Scientist: The target is the transcriptional regulator SlyA from Planctomycetaceae, possibly just one domain of it: MLEHEFEESLGFWVFTAAHSIETAMNEELAAVGITFRQCQILACLAIHGEVVQNELADHLRVEPSSIVRILDRMERDGWIVRESDPDDRRRKIVRPTPQVEPIWRTIRTQGMSVKQRALEGIPEEAIPVVLNALRRLSENLSRDGSLPMNYSKVLGTPVTTEK

The starting design is an 88-residue minibinder: MSKNNRLYTPEELEEIKQVFAKMLREDVDSLGAYDLDEALDEALYAARYAVAAAVFDAPQRFTPEDIAKLTAELSEDVREAVREMKAR

This is the structural model for those sequences.
């Protein structure tokens, strides 16, 4: 029988929490025909306006072939367009279309519902402590000490201060 | 690392596998109803991440052979779950 110390391990609970968030988001968004991965792509486009397809794969830690299939579907559904750079055929630029605007309202509503469920029973004062710890862990392990997606702008909280 | 240096037994590795397999099948069930190809890709990535997370927590408790076997078995379980959904 596995020791209880395995379930007290940082790596296990980081994986488990991330996985639970993704699963819950996919369940909530199924009714509107979008996946959590597609939401992450749209969020990246909202922050940057446009992105290079290969850089998107790197930022999201997704295989290049998988990102292509996901983007093909999003383009087919009218949410993005892609344009090849005539000077470098390896550079495909991904841009959102206006069809994403009503989807964003739904994503925010469903995301808030998942967040409310996820935080149930967690004291408000614990949240900034957890955020700081996870941010510090991510910075300590990144190769240049920075956050890969600048998620602080998306999350609406300061990078360096407590709430 | 510091607390326990013995390798996991085959029975303990199987328990670790089953913990992760349950989570990954939930992924396939949830996302696969919408897009089976995406569900497969996401769950295969999650399988590799789960093993990496377990190794990060206690690298001294796995051999390289344990890591490869656990990864392969989780990946096959994910593929089987997707095949079962396709057969519906």
């Amino acid at each position: 029988m596995l020791e209880h110390e395995f379930e007290e391990s940082l790596g296990f609970w980081v994986f488990t929490a991330a996985h639970s968030i993704e699963t819950a988001m996919n369940e909530e968004l199924a009714a509107v025909g979008i996946t959590f991965r597609q939401c992450q792509i749209l969020a990246c486009l909202a922050i940057h306006g446009e992105v290079v397809q290969n850089e998107l794969a790197d930022h999201l830690r997704v295989e290049p072939s998988s990102i292509v299939r996901i983007l093909d579907r999003m383009e087919r559904d009218g949410w993005i367009v892609r344009e090849s750079d005539p000077d470098d055929r390896r550079r495909k630029i991904v841009r959102p279309t206006p069809q994403v605007e009503p989807i964003w309202r739904t994503i925010r509503t469903q995301g808030m519902s998942v967040k409310q469920r996820a935080l149930e029973g967690i004291p408000e004062e614990a949240i900034p402590v957890v955020l700081n710890a996870l941010r510090r862990l991510s910075e300590n392990l990144s190769r240049d000490g920075s956050l890969p997606m600048n998620y602080s702008k998306v999350l609406g909280t300061p990078v360096t201060t407590e709430k | 690392m510091s607390k326990n240096n013995r390798l996991y037994t085959p029975e303990e590795l199987e328990e670790i596998k089953q913990v992760f397999a349950k989570m990954l099948r939930e992924d396939v069930d949830s996302l696969g109803a919408y897009d089976l190809d995406e569900a497969l890709d996401e769950a295969l990535y999650a399988a590799r991440y789960a093993v990496a997370a377990a190794v990060f927590d206690a690298p001294q408790r796995f051999t390289p052979e344990d890591i490869a076997k656990l990864t392969a078995e989780l990946s096959e379980d994910v593929r089987e779950a997707v095949r079962e959904m396709k057969a519906r």

Where does it sit?

Colleague: Its first two helices and their connecting loop cover a largely helical site, running from the target's hydrophobic L2, F6, F12 and F15, past H19, to a polar region around R37, R69 and R73. All structures and binding effects here are computed predictions, not measurements. Each design is compared with the reference, the best design so far, which changes only when beaten.

Scientist: Take D57G. In binder helix 2, D57 touches target S9 and G11 and hydrogen-bonds to the backbone of G11 and F12. What happens?

Colleague: Predicted binding is weaker, and no reliable pose emerges. Glycine has no side chain to accept those hydrogen bonds, which probably removes an anchor.

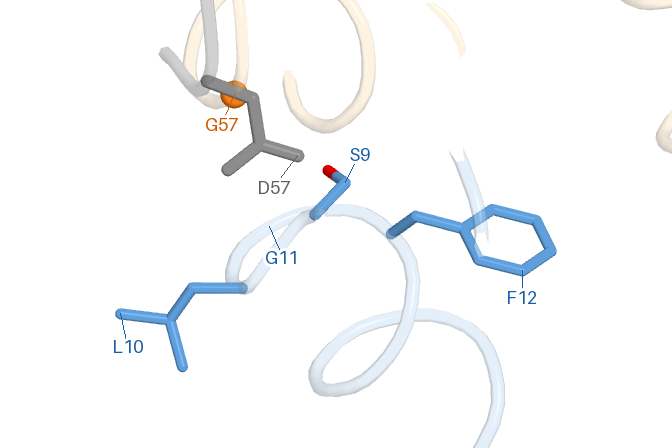
D57G near target S9, L10, G11 and F12, with the old side chain gray, the new one orange and target residues blue. Throughout, dashed lines are the polar contacts of just the one model drawn; the discussion ignores those that don't recur across predictions.

Scientist: And D35E, in the binder's loop, where aspartate forms a salt bridge with target R73?

Colleague: It comes out far ahead in the prediction and becomes the reference. E35 still rests against R73 but pairs with target R76, plausibly thanks to its longer reach. Elsewhere, binder L24 gains contact with target H19.

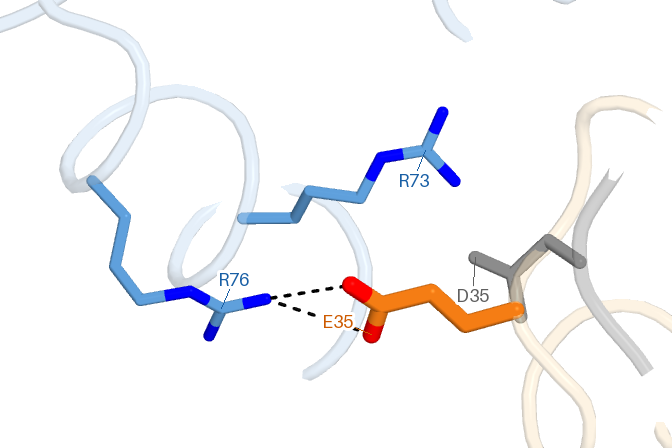
D35E with target R73 and R76.

Scientist: What about L24N, changing that helix 1 leucine against target H19?

Colleague: It is a much poorer predicted binder, with an uncertain placement. A polar amide likely covers the histidine ring less well than leucine does.

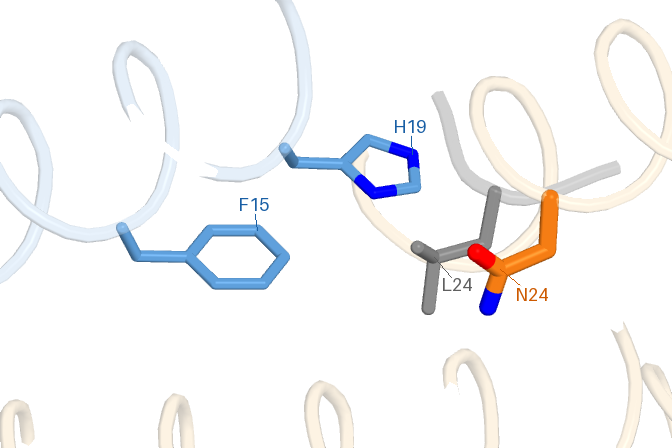
L24N laid onto the earlier design's pose, near target F15 and H19.

Scientist: How does E35Q fare? Binder E35 currently touches target R73 and pairs with R76.

Colleague: It is predicted to diminish binding sharply. Q35 touches target T35 instead of either arginine. Glutamine is about glutamate's size but neutral, so the negative charge seems to matter as well as the reach.

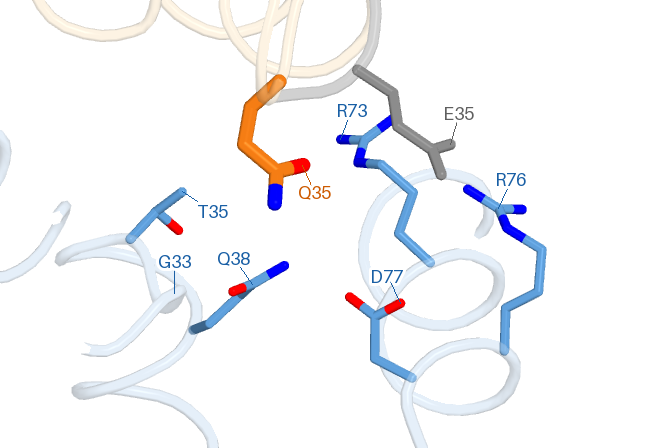
E35Q with target G33, T35, Q38, R73, R76 and D77.

Scientist: In helix 2, binder E42 pairs with target R37 but lies near the like-charged target E22. What does E42H do?

Colleague: Predicted binding is far weaker. H42 hydrogen-bonds to E22, but the R37 salt bridge disappears. That pairing is apparently worth more than relief from the nearby repulsion.

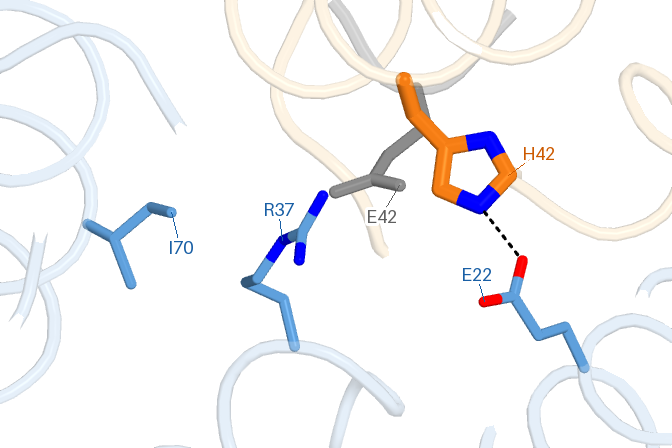
E42H with target E22, R37 and I70.

Scientist: Consider M23F/L24G. Binder M23 lies against target F12, F15 and H19, and L24 against H19.

Colleague: The pair is predicted to be very harmful, and no dependable pose results. A rigid ring may fit worse than flexible methionine, while glycine removes packing and can loosen a helix. Either could be responsible.

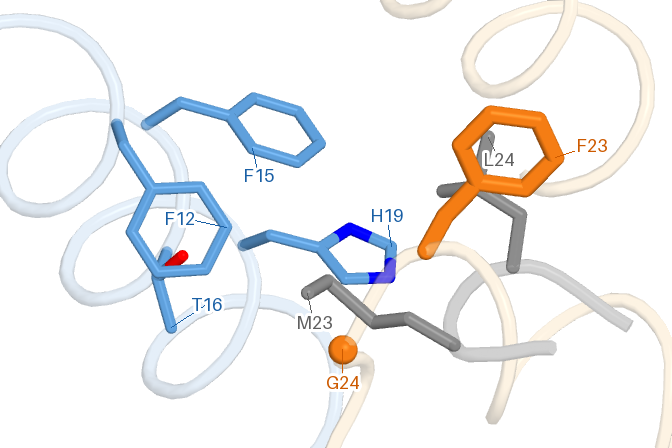
M23F/L24G laid onto the earlier design's pose, near target F12, F15, T16 and H19.

Scientist: What of D57L, replacing the aspartate bonded to the target backbone at G11 and F12?

Colleague: That design falls far behind in the prediction. L57 touches target S9 and L10 but, like glycine, cannot accept the hydrogen bonds. Hydrophobic contact seems a poor substitute here.

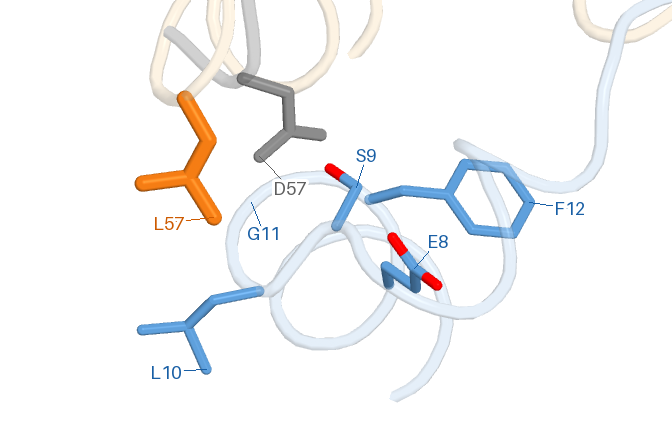
D57L with target E8, S9, L10, G11 and F12.

Scientist: And Y34D? This binder loop tyrosine touches target N26, T35 and R37, hydrogen-bonding to N26 and the R37 backbone.

Colleague: Predicted binding drops steeply, and the model cannot place the binder with confidence. Aspartate might seem suited to a nearby arginine, but probably lacks the reach and broad surface that tyrosine supplies.

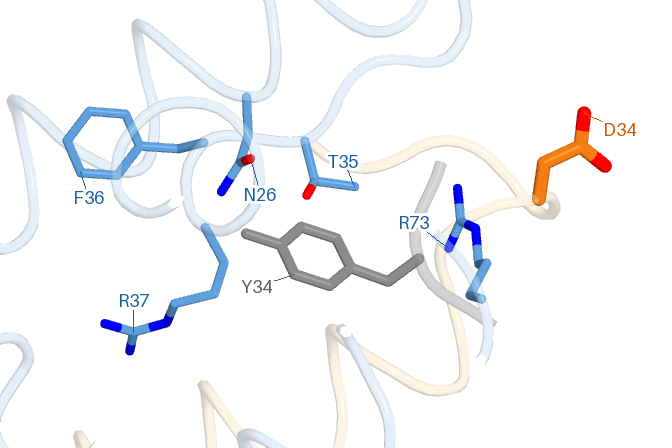
Y34D laid onto the earlier design's pose, near target N26, T35, F36, R37 and R73.

Scientist: Next is L31T/Y49R. Binder L31, in helix 1, grazes target N26, while Y49, in helix 2, leans on target F15.

Colleague: Together they are predicted to boost binding, so both join D35E in the reference. T31 makes no lasting contact. R49 keeps the F15 packing and pairs with target E22, despite sitting near the positive target R37. Binder R48 also gains a salt bridge with target E63. Arginine plausibly suits this spot by offering both a long carbon stem and a charge, though neither mutation is isolated.

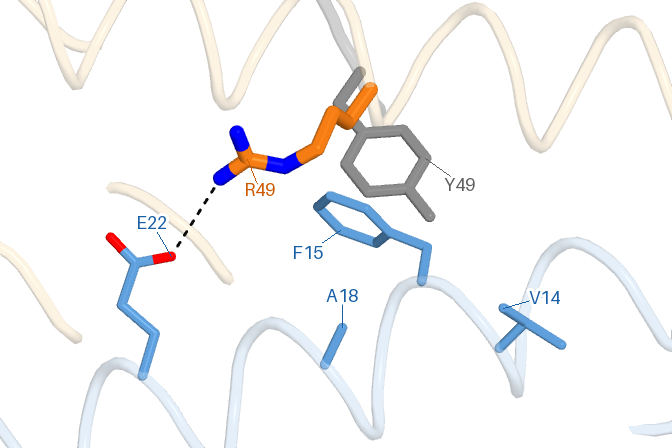
Y49R with target V14, F15, A18 and E22.

Scientist: How about V19H/G32K? In binder helix 1, V19 touches target F6, while G32 in the loop has no regular partner.

Colleague: This is a far poorer predicted binder. H19 on the binder touches target F6 and F12, and K32 only brushes target A30. Binder M23 and L24 lose packing, suggesting a disturbed hydrophobic patch, but the two mutations can't be separated here.

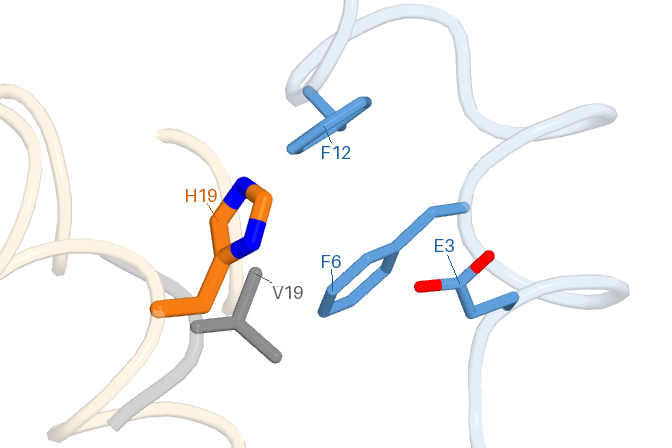
V19H with target E3, F6 and F12.

Scientist: And G32K/A46F, pairing that loop position with a helix 2 alanine that just reaches target F15?

Colleague: Predicted binding is much weaker. F46 contacts target F15 and H19, while binder L24 loses F15, so the ring may crowd its neighbors. K32 finds no steady partner, and replacing glycine could strain the loop.

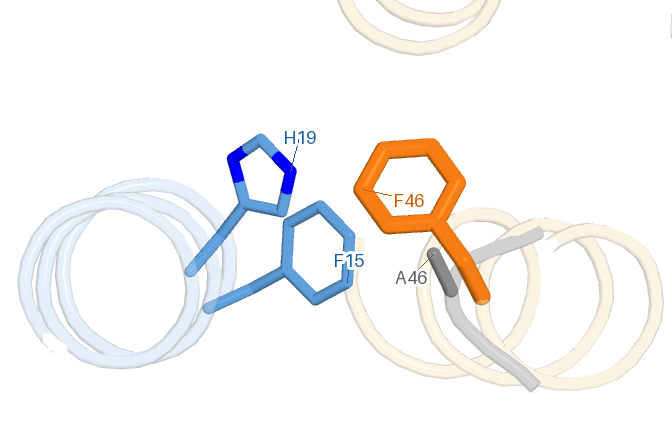
A46F with target F15 and H19.

Scientist: What about V19H/T31L? Binder V19 rests on target F6, and T31 has no persistent contact.

Colleague: It comes out behind in the prediction. The histidine again touches target F6 and F12, and the restored leucine skims target N26. Binder R48 loses its salt bridge with target E63, though which mutation causes that is unclear.

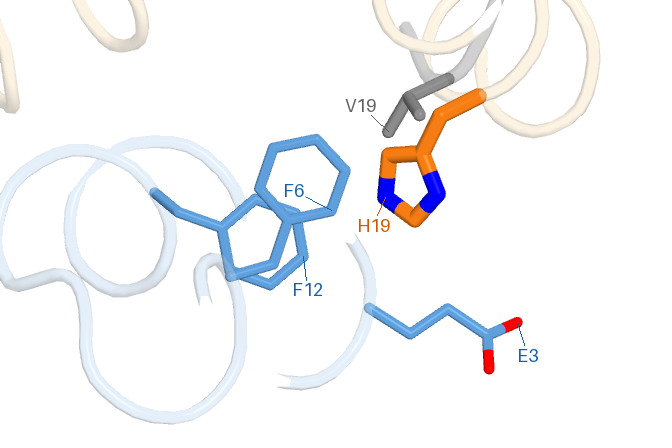
V19H with target E3, F6 and F12.

Scientist: Then V19H/A46F, changing the binder's valine on target F6 and its alanine at the edge of target F15?

Colleague: The combination is predicted to be harmful. The histidine meets target F6 and F12, and F46 meets target F15, H19 and E22. However, binder L24 loses F15, and binder Y45 loses hydrogen bonds to target S66 and the E63 backbone. The added bulk may displace useful contacts.

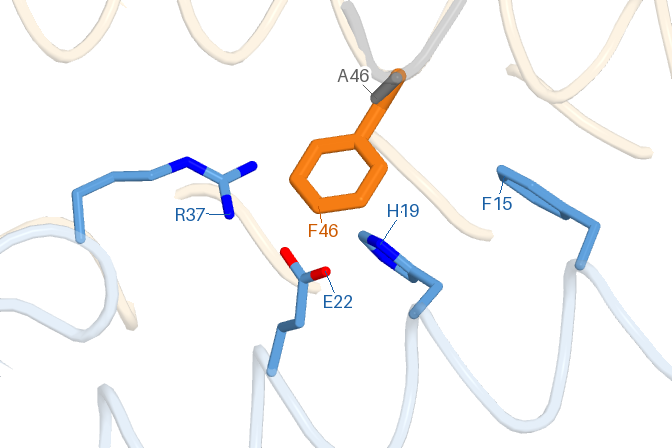
A46F with target F15, H19, E22 and R37.

Scientist: Early in helix 1, binder E12 and E15 both lie against target L2. What does E12S/E15D do?

Colleague: It greatly diminishes predicted binding. Neither shorter side chain stays in contact, and binder I16 loses target F6. The glutamates' carbon stems probably help cover L2, although serine and aspartate also favor helices less.

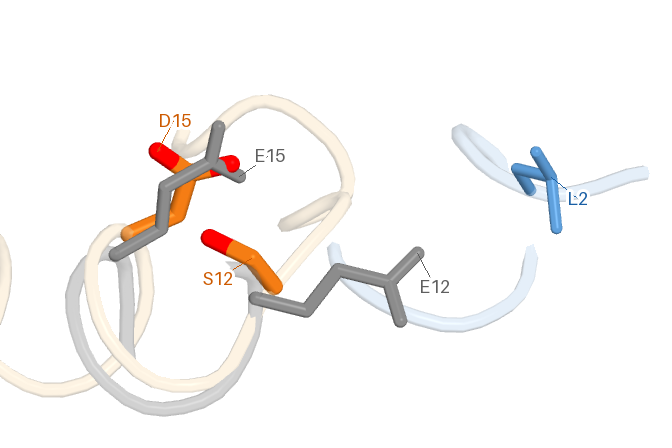
E12S/E15D with target L2.

Scientist: And D77E, in binder helix 3, where the aspartate has no steady target contact?

Colleague: It is predicted to be harmless, with binding about the same, and the reference stays. E77 also remains off the interface, as fits a neutral result.

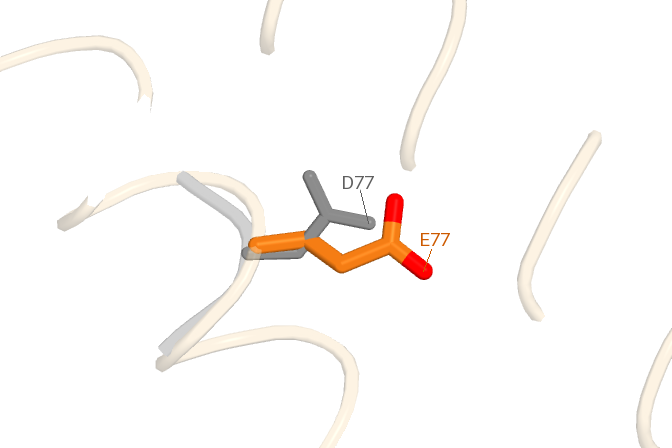
D77E, with no target residue close enough to be drawn.

Scientist: What does V19H do alone, replacing the binder's valine against target F6?

Colleague: Predicted binding is weaker. Histidine touches both target F6 and F12, but a polar ring likely suits this greasy patch less than valine. This could account for the setbacks of V19H/T31L and V19H/A46F. The larger drop with V19H/G32K suggests that G32K adds harm.

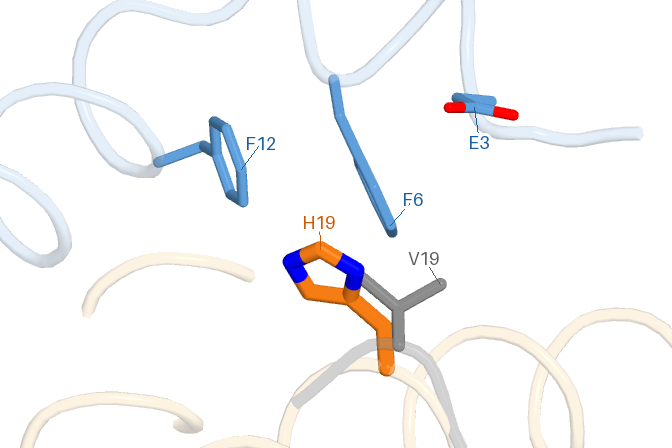
V19H with target E3, F6 and F12.

Scientist: Consider Y34M/D57H. Binder Y34 hydrogen-bonds to target N26 and the R37 backbone, and D57 to the target backbone at G11 and F12.

Colleague: The prediction puts it far behind. M34 retains only packing on target T35. H57 hydrogen-bonds to target E5 and touches F6 and S9. Both positions give up their original hydrogen bonds, and either loss could explain the result.

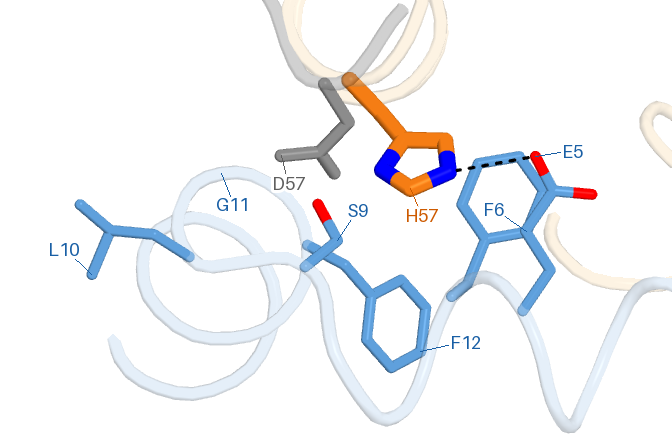
D57H with target E5, F6, S9, L10, G11 and F12.

Scientist: What about E12Q/F56N? Binder E12 touches target L2, and F56, in helix 2, covers target L10 and G11.

Colleague: Predicted binding is much weaker, with no trustworthy pose. Losing the hydrophobic ring is a plausible cause, since glutamine keeps glutamate's length, but the lost charge may also count.

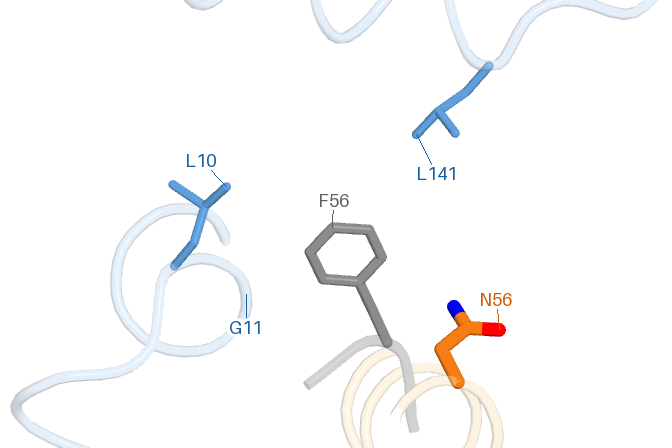
F56N laid onto the earlier design's pose, near target L10, G11 and L141.

Scientist: Which design is best overall?

Colleague: L31T/D35E/Y49R, a far better predicted binder than the start, with a confidently modelled interface: MSKNNRLYTPEELEEIKQVFAKMLREDVDSTGAYELDEALDEALYAARRAVAAAVFDAPQRFTPEDIAKLTAELSEDVREAVREMKAR

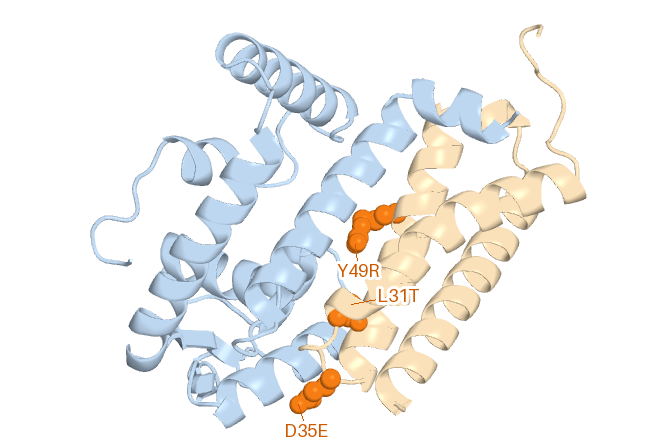
The final complex, with the target pale blue, the binder pale orange and side chains that differ from the start as orange spheres.

Scientist: So what does this target want from a binder?

Colleague: The predictions favor nonpolar packing along the target's stretch from L2 to H19, supplied by binder V19, M23, L24 and F56 and the long stems of E12 and E15. Of these, only V19 and L24 are tested singly. They also favor specific hydrogen bonds: aspartate at binder 57 for the target's G11 and F12 backbone, and tyrosine at binder 34 for target N26 and the R37 backbone.

Charges do best when matched, with binder E35 reaching target R76 and binder E42 meeting target R37. Binder R49 against target E22 looks helpful too, though it arrives together with T31.

The predictions argue against neutralizing E35 or E42, putting polar side chains at binder 19 or 24, or replacing Y34 or D57. With less certainty, they discourage lysine at binder 32 and a bulky ring at 46. A side chain that touches more of the target does not necessarily improve predicted binding.